# Minibinder substitutions against an ESAT-6-like protein

The target is an ESAT-6-like protein from Carnobacterium maltaromaticum.

Target sequence: MAKIEILGESLEQASKGADDLKNSVKTSLDLTKKLKNYVGGAKWSGETRDAFEAYLDIIVQYHEDLYAATKLQTTAFNHLKENIAAFDSQPEAAKVRSL

Starting binder: MERERERRRRRRRERIIESLEEVRRANGVIEEKYKEPKDLIEFGKDRPRMIERRYKSGKGNHRKIKILELFEKLLDRFSKIYEQIKRVYGID

Computed backbone of the complex, before any changes:
Amino acid sequence: MAKIEILGESLEQASKGADDLKNSVKTSLDLTKKLKNYVGGAKWSGETRDAFEAYLDIIVQYHEDLYAATKLQTTAFNHLKENIAAFDSQPEAAKVRSL
Amino acid sequence: MERERERRRRRRRERIIESLEEVRRANGVIEEKYKEPKDLIEFGKDRPRMIERRYKSGKGNHRKIKILELFEKLLDRFSKIYEQIKRVYGID
């Protein structure tokens, strides 16, 4: 159970990294959608355009799935922080016994 | 009293362990999503050649230049996300 003491500082770093990742994925998803809409509204036709739009559809789906996963990850980190905080409010003697 | 205190401490420890597993499962999903699109990222790096930008003044080229600009930005963001996942999860 010594992992909990070590996790304190690295947990905050990991949680911040997860939040940064979530925001980065959201930004990239919005950019992908903007590009897809711009291609769809352009007066551009042909097999190359259709292939490019199909690729963008795949990228949109990838980013949507990843964004959903980063939201779940953020929630999981928040639950862990809350449970550690609740444990740390214990009397000093209980804390000495590692968890 | 002491027995009840021990039971409460055990339950708090169990909740911490449960949340650690929740984090582990969420990280695993991220790792799967990261590994799955590796070929897709590499495929995207060749797209600028397919939409080759011509250095010309011409109104018809403006839309293609804008599309290429946005796509280059997207690839840059994609690469940044790839590096972020590597740093956060220690993936090499």

All structures and outcomes here are computed by a structure prediction model, and none has been tested experimentally.

## E22R + G44M

With E22R + G44M, the binder is predicted to bind worse than the starting design, which remains the template. In the template, binder E22 lies against target A76 and hydrogen-bonds to H79, while G44 grazes target Y55. The mutant cannot be placed reliably on the target, so its contacts offer no explanation.

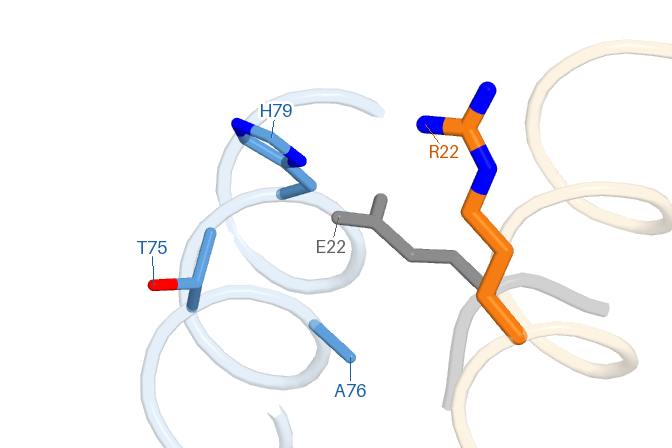
E22R near target T75, A76 and H79, with the old side chain gray, the new one orange and target residues blue. Throughout, dashed lines are the polar contacts of just the one model drawn; the text counts only contacts that most of the models share.

## R63E + K64E

R63E + K64E is predicted to bind better and becomes the template. Both positions sit early in the binder's second helix, facing a target loop. E63 keeps the arginine's contact with target A42 and adds K43, and E64 reaches target W44, where the lysine had no steady partner. Removing positive charge near target K43 may help.

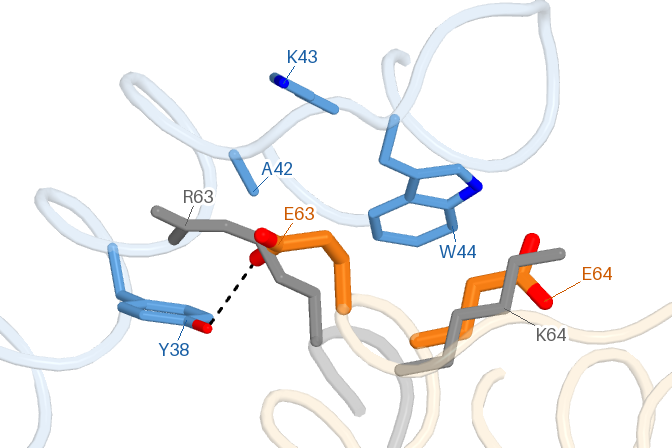
R63E and K64E beside target Y38, A42, K43 and W44.

## R24D + I81M

Predicted binding worsens with R24D + I81M, so the template stays. Binder position 24 has no lasting target contact either way. I81 rests on target S24 and V25, whereas methionine leaves S24 and stretches to H63 and L66. The compact isoleucine may fit better, though the charge reversal at 24 could also be responsible.

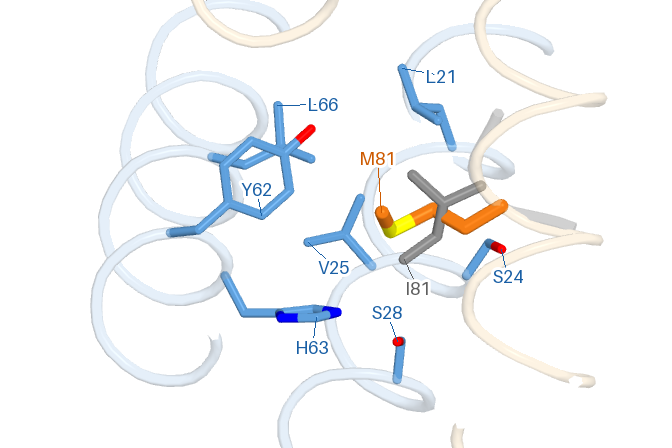
I81M among target L21, S24, V25, S28, Y62, H63 and L66.

## N61H + E64K

N61H + E64K leaves predicted binding about the same and is not kept. In the binder's loop, histidine loses the asparagine's light touch on target K43, and restoring lysine at 64 gives up target W44. This suggests that position 63 mattered more in the earlier gain.

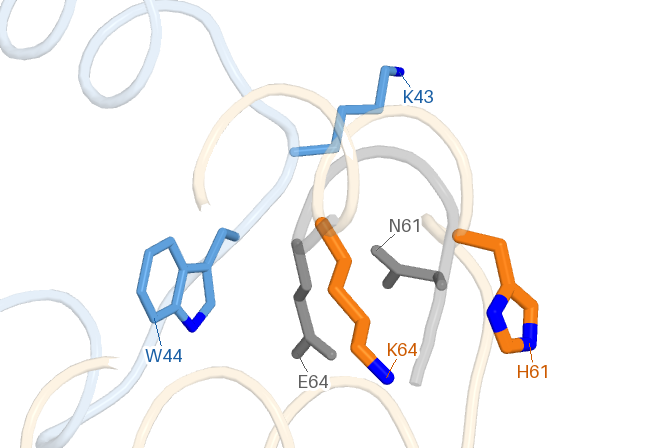
N61H and E64K near target K43 and W44.

## R13V + E36L

The R13V + E36L mutant is predicted to bind worse and is dropped. Binder R13 and E36, both in the first helix, only brush target F87 and Y62, respectively. Their hydrophobic replacements sit more firmly on those rings, while binder R12 loses its hydrogen bond to target Q90. Closer nonpolar contact is not enough to improve this mutant.

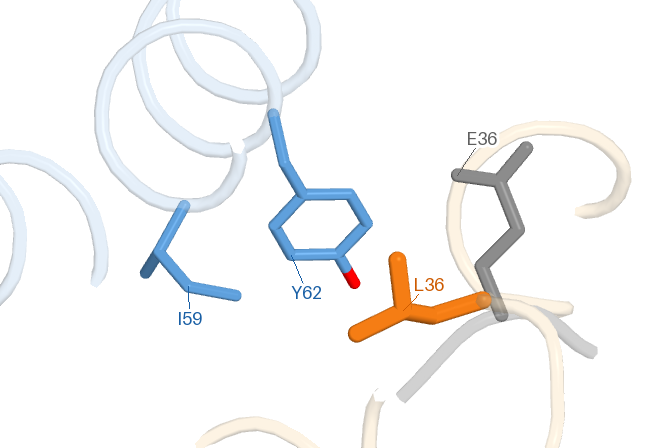
E36L beside target I59 and Y62.

## I30G + F71Y

I30G + F71Y makes little difference to predicted binding, and the template stands. Glycine gives up most of binder I30's contact with target A69, T70 and Q73. Tyrosine keeps the phenylalanine's place against target L35, F52 and Y55 and adds a hydrogen bond to Y55. A loss and a gain may cancel, or both may be minor.

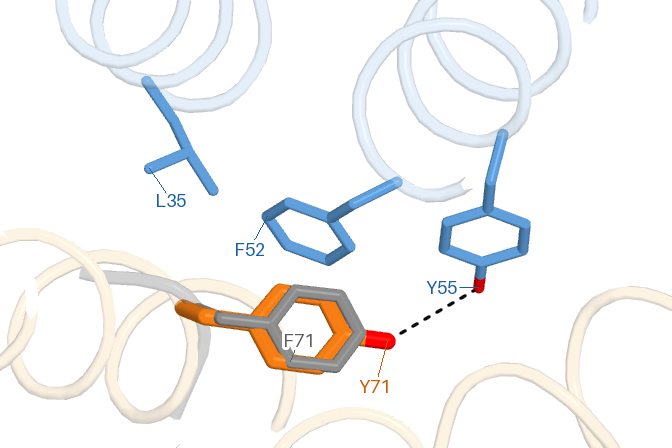
F71Y with target L35, F52 and Y55.

## V29A + E63Q

V29A + E63Q is predicted to bind about as well as the template and is not adopted. Alanine loosens the binder's contact with target A69. Q63 stays against target A42 and hydrogen-bonds to the backbone of K43, so a negative charge seems unnecessary at this position.

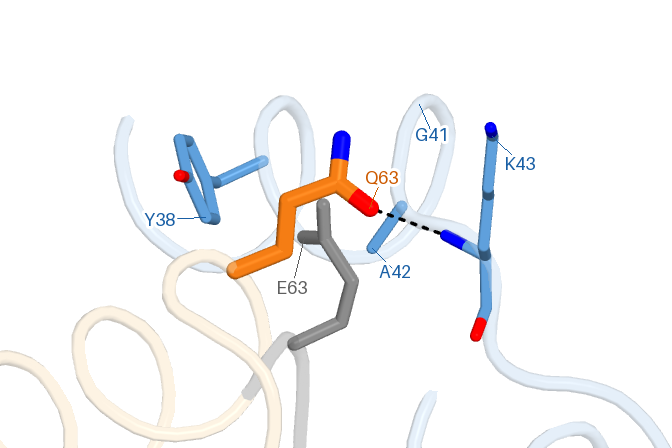
E63Q beside target Y38, G41, A42 and K43.

## A26V + K66L

Predicted binding holds steady with A26V + K66L, and the template is unchanged. The larger valine adds target L72 to the alanine's contact with Q73. Leucine lies against target Y38, as the lysine did, suggesting that this ring accepts either hydrocarbon chain.

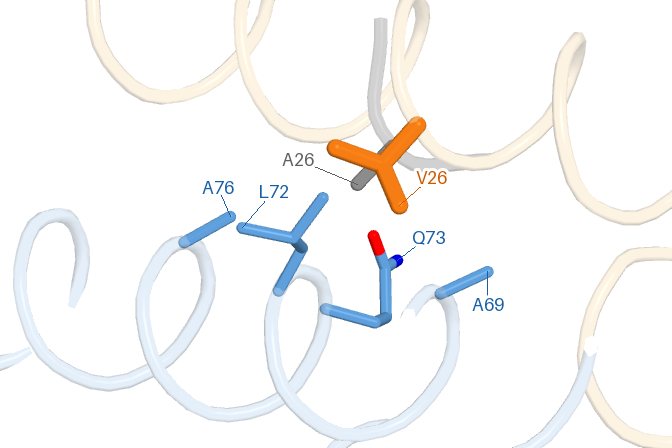
A26V near target A69, L72, Q73 and A76.

## L70Y + R77N

For L70Y + R77N the prediction is essentially unchanged, and neither substitution is kept. Along the binder's second helix, tyrosine retains the leucine's contact with target L35 but loses Y38. The shorter asparagine only skims target T27, S28 and L31, where arginine lay against T27. Both positions appear to have some latitude.

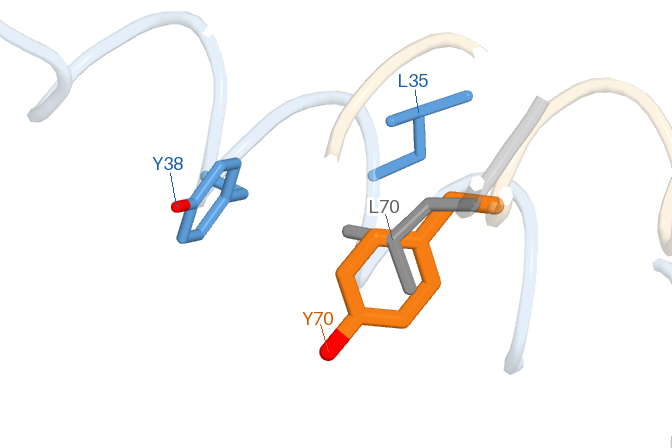
L70Y beside target L35 and Y38.

## V23I + F43G

V23I + F43G is predicted to bind worse and is set aside. Isoleucine meets the same target residues as valine: A76, F77 and L80. Glycine removes the binder ring that lay against target Y55, which binder R47 now contacts. The missing ring, crowding at 23 or glycine's weak helix preference could each contribute.

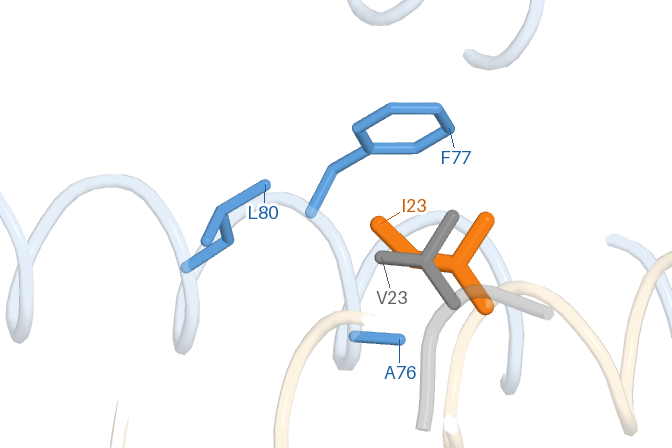
V23I against target A76, F77 and L80.

## N27F + Q84E

The binder is predicted to bind worse with N27F + Q84E, which is not carried forward. Phenylalanine cannot hydrogen-bond through its side chain as N27 can, leaving a backbone hydrogen bond with target Q73. E84 still touches target L21 but loses the glutamine's hydrogen bonds to S24 and the backbone of D20. Glutamate lacks the amide donor and may also be repelled by target D20.

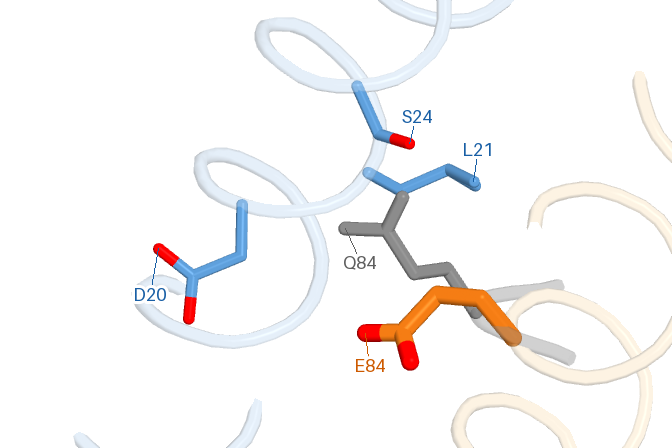
Q84E near target D20, L21 and S24.

## S19D + L70N

S19D + L70N weakens predicted binding, so the template stays. Aspartate keeps the serine's contacts with target H79, L80 and N83 and adds a hydrogen bond to the L80 backbone. However, nearby binder R12, R15 and E22 lose hydrogen bonds to target Q90, N83 and H79, respectively. N70 leaves target Y38 and hardly reaches L35. Since tyrosine was tolerated there, position 70 may need a sizeable nonpolar surface.

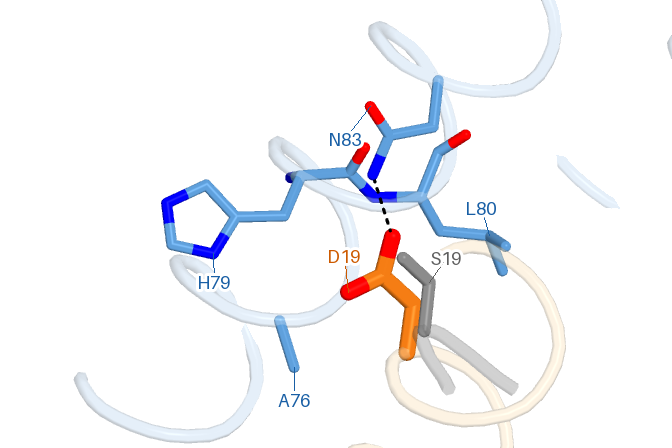
S19D among target A76, H79, L80 and N83.

## V23I + K66A

V23I + K66A is predicted to bind worse and is discarded. I23 again meets target A76, F77 and L80, and A66 still touches target Y38, so the contacts do not explain the decline. Both mutants carrying V23I fare worse, hinting at a snug site, although the substitution is never tested alone.

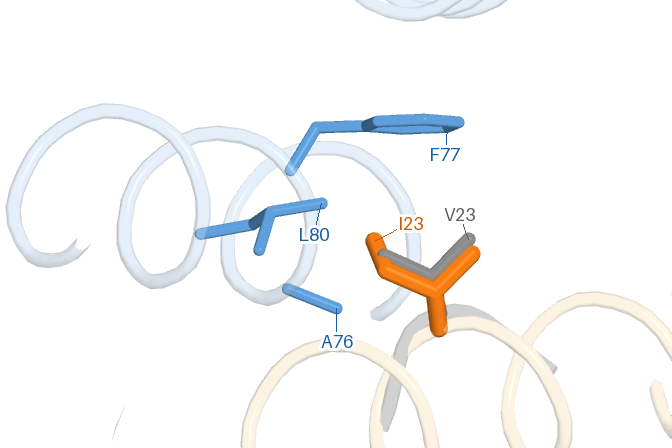
V23I beside target A76, F77 and L80.

## P37I + V88W

P37I + V88W is predicted to bind far better and becomes the template. Near the end of the binder's second helix, V88 touched only target G17, whereas tryptophan covers A14, G17, A18 and F77. The target's small glycine and alanines probably leave room for the broad ring. I37 keeps the proline's contact with target Y62, which binder K33 now joins, and removing proline may steady the first helix. Either substitution, or both, could account for the gain.

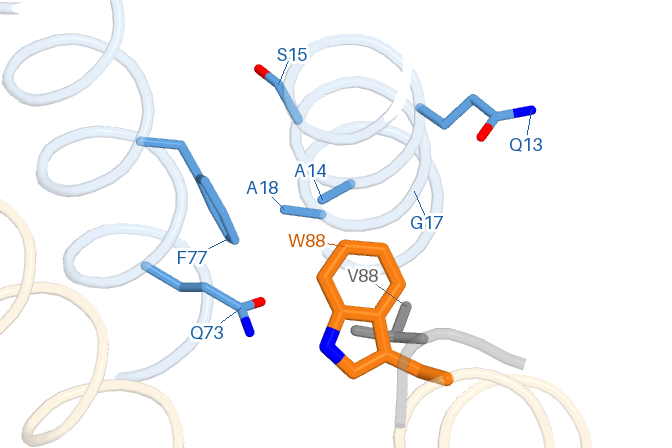
V88W among target Q13, A14, S15, G17, A18, Q73 and F77.

## E63F + L74I

With E63F + L74I, predicted binding is worse, and the template is retained. In this template, binder E63 hydrogen-bonds to target Y38; phenylalanine lies against Y38 and A42 but cannot make that bond. I74 keeps the leucine's contacts with target L31 and T32 while trading I59 for L35. The lost polar contact or the altered side-chain shape may be costly.

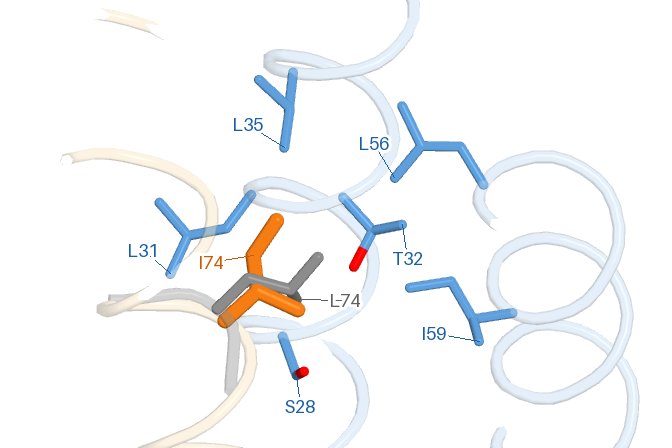
L74I among target S28, L31, T32, L35, L56 and I59.

## P48L + Y89F

P48L + Y89F is predicted to bind better, and both substitutions are kept. Neither new side chain makes a steady target contact, and F89 gives up the tyrosine's hydrogen bond to target Q73. Around position 48, however, binder R47, I51 and R54 gain contacts with target A51, F52 and T48, respectively. Replacing proline may let this part of the first helix settle against the target, though Y89F could contribute too.

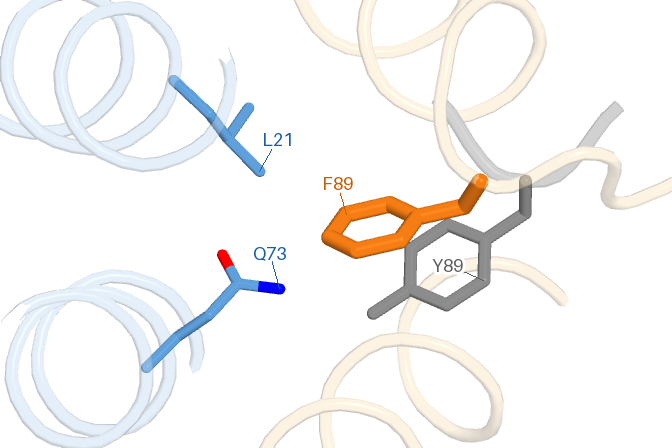
Y89F near target L21 and Q73.

## The final design

The best design carries P37I + P48L + R63E + K64E + V88W + Y89F. It is predicted to bind far better than the starting binder, with a confidently modelled interface.

Final binder: MERERERRRRRRRERIIESLEEVRRANGVIEEKYKEIKDLIEFGKDRLRMIERRYKSGKGNHEEIKILELFEKLLDRFSKIYEQIKRWFGID

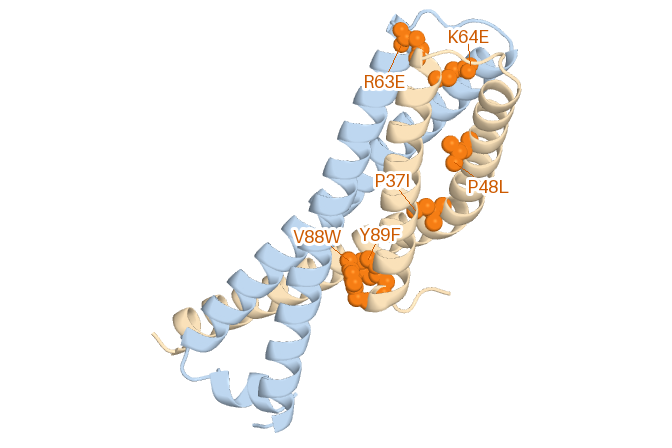
The final complex, with the target pale blue, the binder pale orange and side chains that differ from the start as orange spheres.

## What the predictions favor

The predictions favor two helices with a largely nonpolar contact face. Binder I16, L20 and V23 cover the target patch from A76 to F87. Binder F43, I67, L70 and F71 meet the patch around target L35, F52 and Y55, while L74, F78, I81 and I85 continue along the second helix. Several of these are never varied, so their role rests on modelled contacts.

Because substitutions come in pairs, individual preferences are inferences. The better designs have a large aromatic at binder position 88, over target G17 and A18, and leucine or isoleucine in place of the helical prolines. Binder position 63 suits glutamate or glutamine near the target's K43 loop. Small or neutral polar side chains at binder 19, 27 and 84 supply hydrogen bonds to target N83, Q73 and S24, respectively.

The predictions argue against enlarging binder V23, stripping the ring from F43, or placing asparagine at 70, phenylalanine at 63 or acids at 19 and 84. Extra contact alone, as with leucine at 36 or methionine at 81, is no assurance of better predicted binding.